# An antibody Fv against a Curtobacterium DUF1508 protein

A tryptophan on a helix near the target's C-terminus dominated this site, with side chains from both antibody chains gathered around it. The target was a DUF1508 domain-containing protein from Curtobacterium.

Target sequence: MPNRLEWVRDAEDHWKVSFGADPLCEVTRARQYVVSSPDRSIRGAHSSLEGARAQVQAWVRWSGR

Starting Fv: VH: QVQLVQSGAEVKKPGSSVKVSCKASGGTDDEYFISWVRQAPGQGLEWMGWIFPKYDFRNYAQKFQGRVIITADESSNTAYMELNSLKSEDTAVYYCAKYIEIYDSDDEWTVTGIRVIWGQGTMVTVSS VL: DIVLTQTPLSLPVSLGDQASISCRSSQSVVNSYGNTQFHWYLQKPGQSPKLLIYKVSNRASGVPDRFSGSGSGTDFTLKISRVEAEDLGVYFCSQKDNTIRITFGAGTKLELK

All structures and effects were computed rather than measured, with each outcome drawn from a comparison of predicted interfaces. Numbering is sequential along each chain. Binder residues carry VH or VL, and unlabelled residues belong to the target. Each variant was built on the parent, the best design up to that point.

## CDR-H3 and the CDR-L1 edge

VH D107A ranked about the same as the parent and was not kept. Neither side chain at this CDR-H3 position held a steady contact with the target. VH Y99 stopped touching W62, at no evident cost.

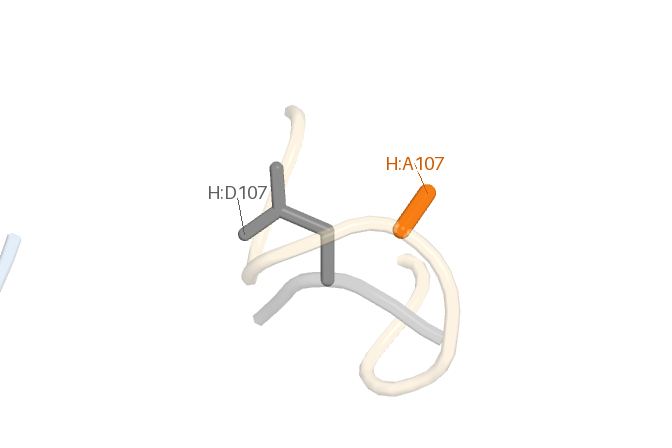
VH D107A, with no target residue near enough to draw; close-ups show the old side chain in gray, the new in orange and target residues in blue. In every panel, a dashed line is a polar contact in that particular model; the text counts only contacts that most of the models share.

Predicted affinity fell with VL N35G. The CDR-L1 asparagine had rested against G64 and hydrogen-bonded to its backbone, and without it the complex could not be modelled with confidence. Losing that anchor, or loosening the loop with glycine, may have been responsible.

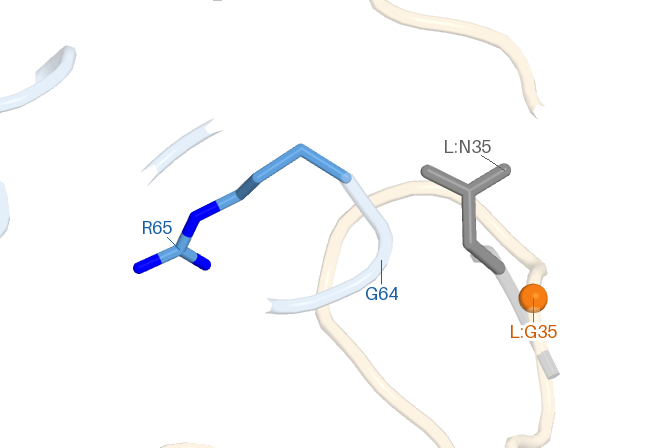
VL N35G beside target G64 and R65.

VH I100V/D107F left the ranking essentially unchanged, so the parent stayed. Valine only grazed W62, as isoleucine had, and the phenylalanine found no steady partner. R61 gained a salt bridge from VH E31 and a hydrogen bond from VH Y103, without net benefit.

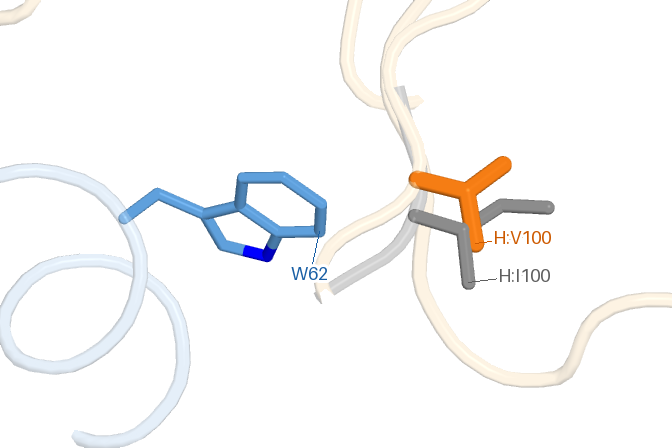
VH I100V near target W62.

With VL Y33S, predicted affinity held level, and the tyrosine was retained. Its ring had lain against F19 and R65 while it hydrogen-bonded to D22. Serine instead bonded to the backbone of G64 and R65, apparently a fair exchange.

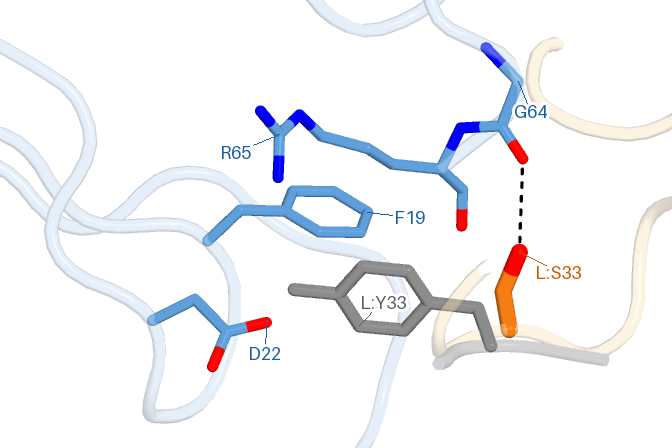
VL Y33S with target F19, D22, G64 and R65.

## The VH loops along the helix

VH E31I ranked worse. The CDR-H1 glutamate had only brushed A58 and W62, and the variant gave no reliable pose, so the contacts did not explain the loss.

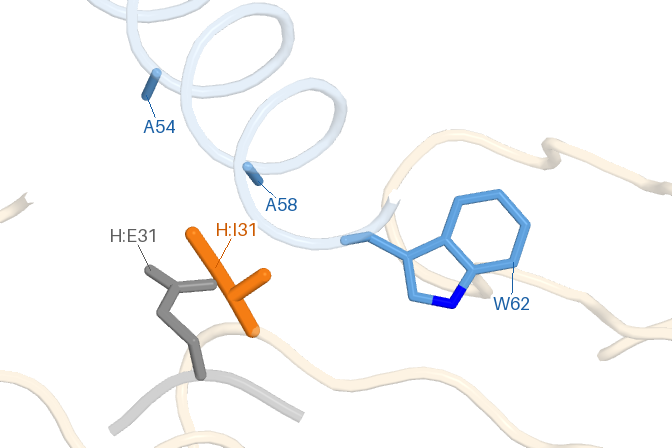
VH E31I near target A54, A58 and W62.

VH Y55M lowered predicted affinity. The CDR-H2 tyrosine had covered A54, Q55 and A58, whereas with methionine the Fv's placement became uncertain. Alanines leave a shallow patch on a helix, which a flat ring probably covers better than a flexible chain.

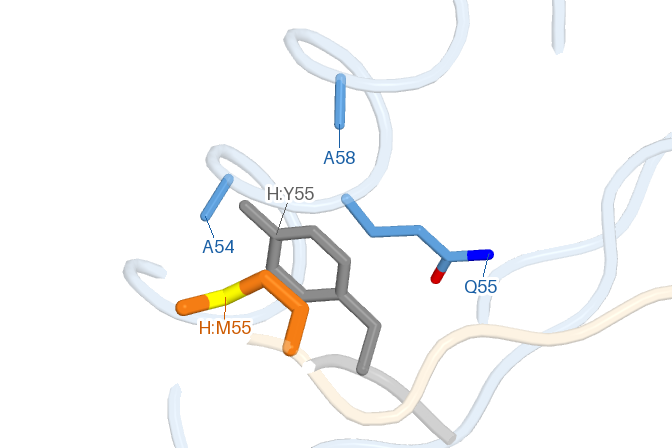
VH Y55M with target A54, Q55 and A58.

Predicted affinity rose sharply with VH Y103K, which became the parent. The tyrosine had leaned on R61, but the lysine made no steady target contact. R61 lost its contact with VH W109 and instead lay against VH E31, forming a salt bridge. Removing the ring may have let the arginine settle more favorably. The salt bridge alone seemed an incomplete explanation, since it had also appeared in VH I100V/D107F without a gain.

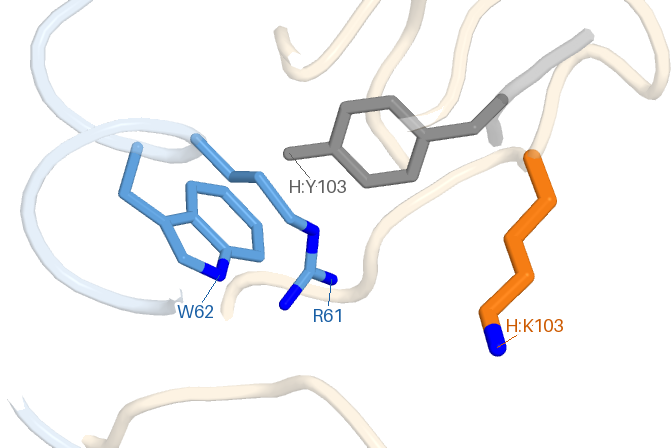
VH Y103K beside target R61 and W62.

VH Y55F/E101L ranked better, and both substitutions were carried forward. Phenylalanine still covered A54, Q55 and A58, suggesting that the hydroxyl was dispensable. In CDR-H3, leucine traded the glutamate's salt bridge to R61 for packing against that residue, and stayed in touch with W62. VH E31 gained packing and a hydrogen bond with W62, while VH F57 shifted from Q55 to R43. A less polar wall beside the tryptophan plausibly helped, but neither substitution was tested alone.

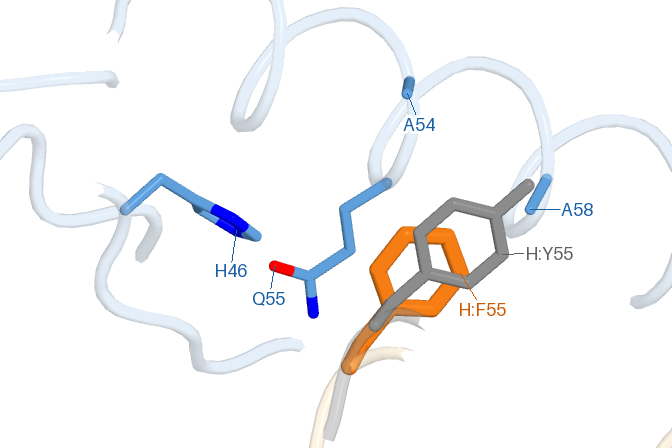
VH Y55F with target H46, A54, Q55 and A58.

## The pocket around W59 and W62

VL I100M caused a steep fall in predicted affinity. Methionine touched W59, W62 and S63, just as the CDR-L3 isoleucine had. Across the pocket, however, VH E31 lost W62 and VH F57 lost R43, while VH W50 came against W62. The compact, branched isoleucine may have seated the helix in a way the longer chain could not.

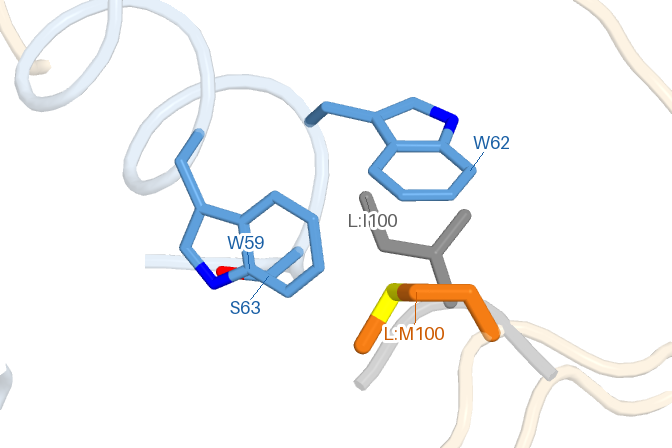
VL I100M with target W59, W62 and S63.

VH F52H ranked far worse. Phenylalanine had pressed against W62, whereas histidine merely skimmed A58. VH E31 also let go of W62, and VH F57 moved from I42 toward Q55 and A58. The smaller, more polar ring was probably a poor neighbor for the indole.

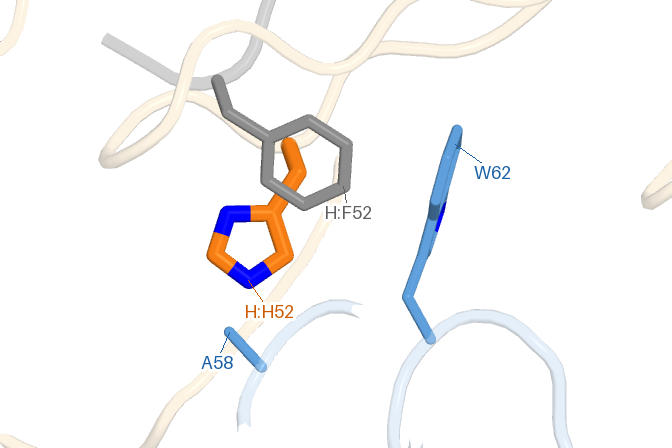
VH F52H near target A58 and W62.

VH I100L made no appreciable difference to the ranking and was not adopted. Like isoleucine and valine, leucine sat at the fringe of W62, consistent with a position tolerant of similar aliphatic side chains.

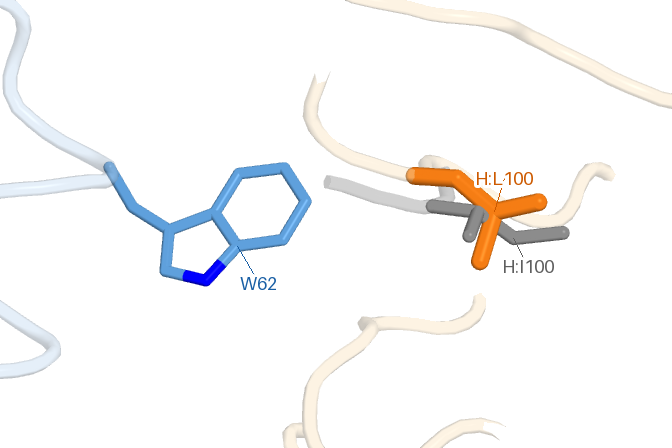
VH I100L near target W62.

For VH F57L/Y99S, predicted affinity fell a long way. The phenylalanine had spanned I42, R43 and W59, joining a target loop to the helix, but leucine reached only Q55. Serine still touched W62, though with much less surface to offer than tyrosine. Either lost ring could have accounted for the drop.

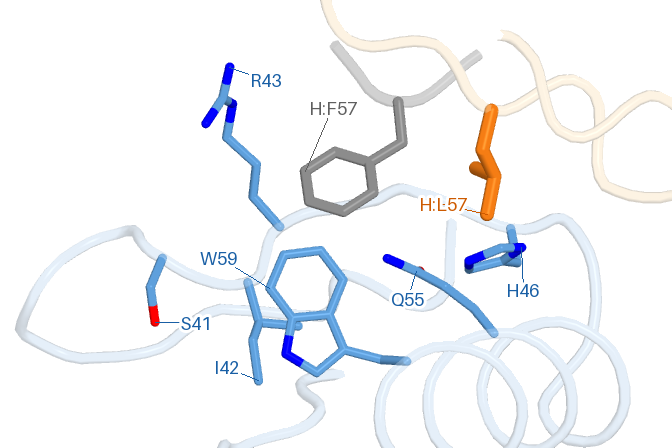
VH F57L among target residues including I42, R43, Q55 and W59.

VH F33W/L101F ranked far below the parent. Both larger side chains kept their partners, W62 for the tryptophan and R61 and W62 for the phenylalanine. Yet VH E31 and VH F52 lost W62 as VH W50 met it. This suggested an overfilled pocket, although the two substitutions could not be judged separately.

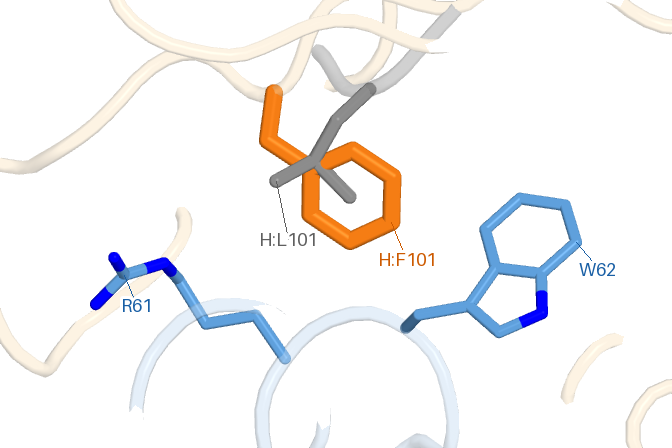
VH L101F beside target R61 and W62.

## The C-terminal tail and the flanks of the helix

Predicted affinity declined with VH L101P/VL Y33N. Proline kept the contact with W62 but gave up R61, and may have constrained CDR-H3. Asparagine lay against R65 and bonded to its backbone, abandoning the tyrosine's contacts with R4, F19 and D22. The bond from VL N35 to G64 also disappeared. The earlier tolerance of serine at VL 33 cast some suspicion on the proline, without settling the matter.

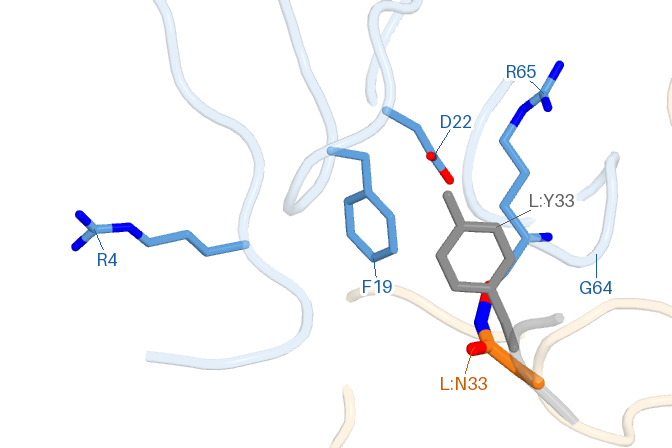
VL Y33N with target R4, F19, D22, G64 and R65.

VL N98L raised predicted affinity and was carried forward. The CDR-L3 asparagine had been linked to R65 by a backbone hydrogen bond, whereas leucine nestled against S63 and R65. An arginine has a nonpolar stalk below its charged tip, and covering such surface may have been worth more than an exposed hydrogen bond.

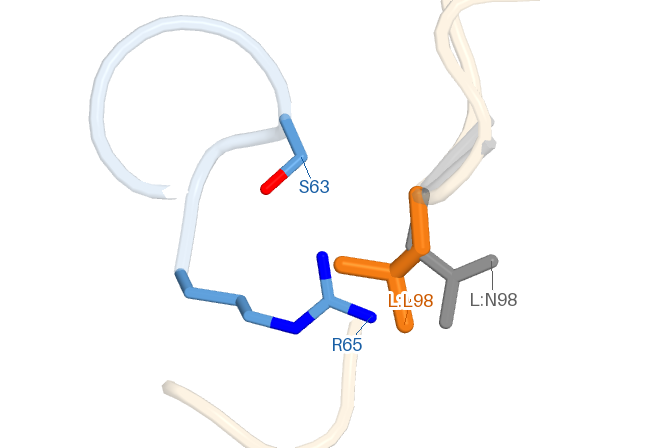
VL N98L beside target S63 and R65.

VH I114A/VL Y33V ranked much worse. Alanine removed a glancing contact with W62, while valine stayed against F19 and R65 but could not bond to D22. Further away, VH N59 lost its hydrogen bond to R43 and VH W109 lost Q57. Weaker support for CDR-H3 or the missing polar group at VL 33 might have contributed, but the variant did not distinguish them.

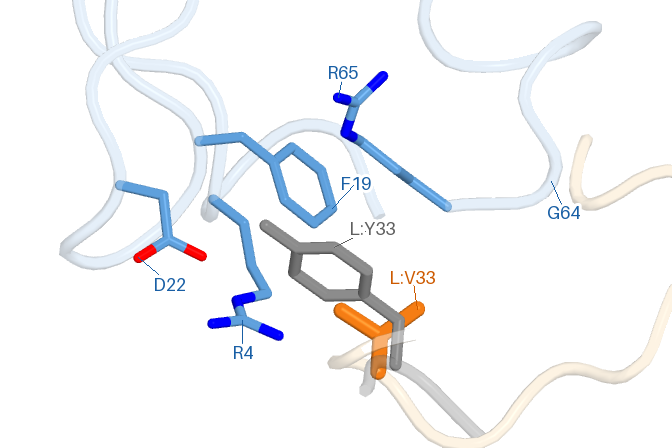
VL Y33V with target R4, F19, D22, G64 and R65.

VH F33A/W109Y reduced predicted affinity. Alanine remained in contact with W62, though without a ring. The CDR-H3 tryptophan had stretched across L5, Q57, V60 and R61. Tyrosine kept L5 and V60, added R4 and F19 and bonded to the L5 backbone, but left Q57 and R61. Hydrogen bonds from VH N59 to R43 and VL N35 to G64 were also lost. Thinner coverage of the helix, from either substitution, was a plausible cause.

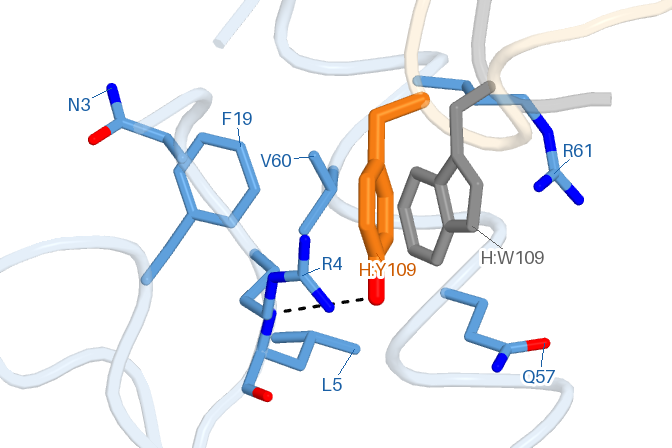
VH W109Y among target residues including R4, L5, F19, Q57, V60 and R61.

## The interface as a whole

The best design carried VH Y55F/E101L/Y103K and VL N98L. It ranked far better than the starting Fv, and its interface was predicted with confidence.

Final Fv: VH: QVQLVQSGAEVKKPGSSVKVSCKASGGTDDEYFISWVRQAPGQGLEWMGWIFPKFDFRNYAQKFQGRVIITADESSNTAYMELNSLKSEDTAVYYCAKYILIKDSDDEWTVTGIRVIWGQGTMVTVSS VL: DIVLTQTPLSLPVSLGDQASISCRSSQSVVNSYGNTQFHWYLQKPGQSPKLLIYKVSNRASGVPDRFSGSGSGTDFTLKISRVEAEDLGVYFCSQKDLTIRITFGAGTKLELK

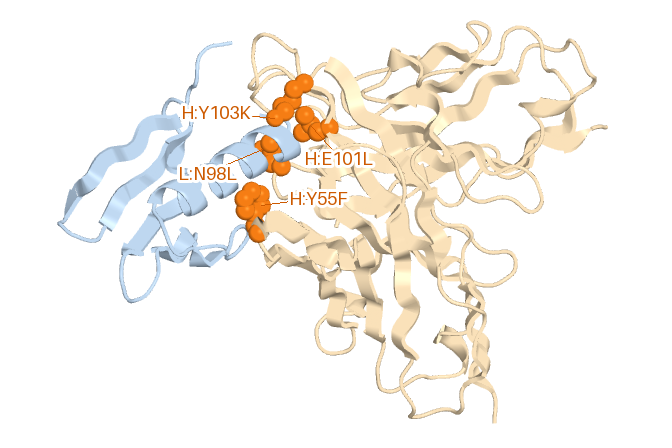
The final complex, with the target in pale blue, the binder in pale orange and side chains that differ from the start as orange spheres.

The predictions favored a closely fitted, largely nonpolar pocket for W62, with aromatic rings at VH 33, 52 and 99, leucine at VH 101 and isoleucine at VL 100. Beside it, they favored rings at VH 55 over A54 and A58, at VH 57 between I42 and W59, and at VH 109 across V60 and R61. Several of these preferences rested only on paired substitutions.

At the rim, the favored arrangement had glutamate at VH 31 engaging R61 and W62, asparagine at VL 35 holding the G64 backbone, and leucine at VL 98 against S63 and R65. Lysine was preferred to tyrosine at VH 103, even though it ended up near the like charge of R61. VH 100 and 107 tolerated the changes tried, and VL 33 accepted serine. The predictions argued against adding bulk to the W62 pocket, putting a polar ring or a longer flexible chain in its walls, stripping the aromatic cover from the helix, or removing the polar anchors at VH 31 and VL 35.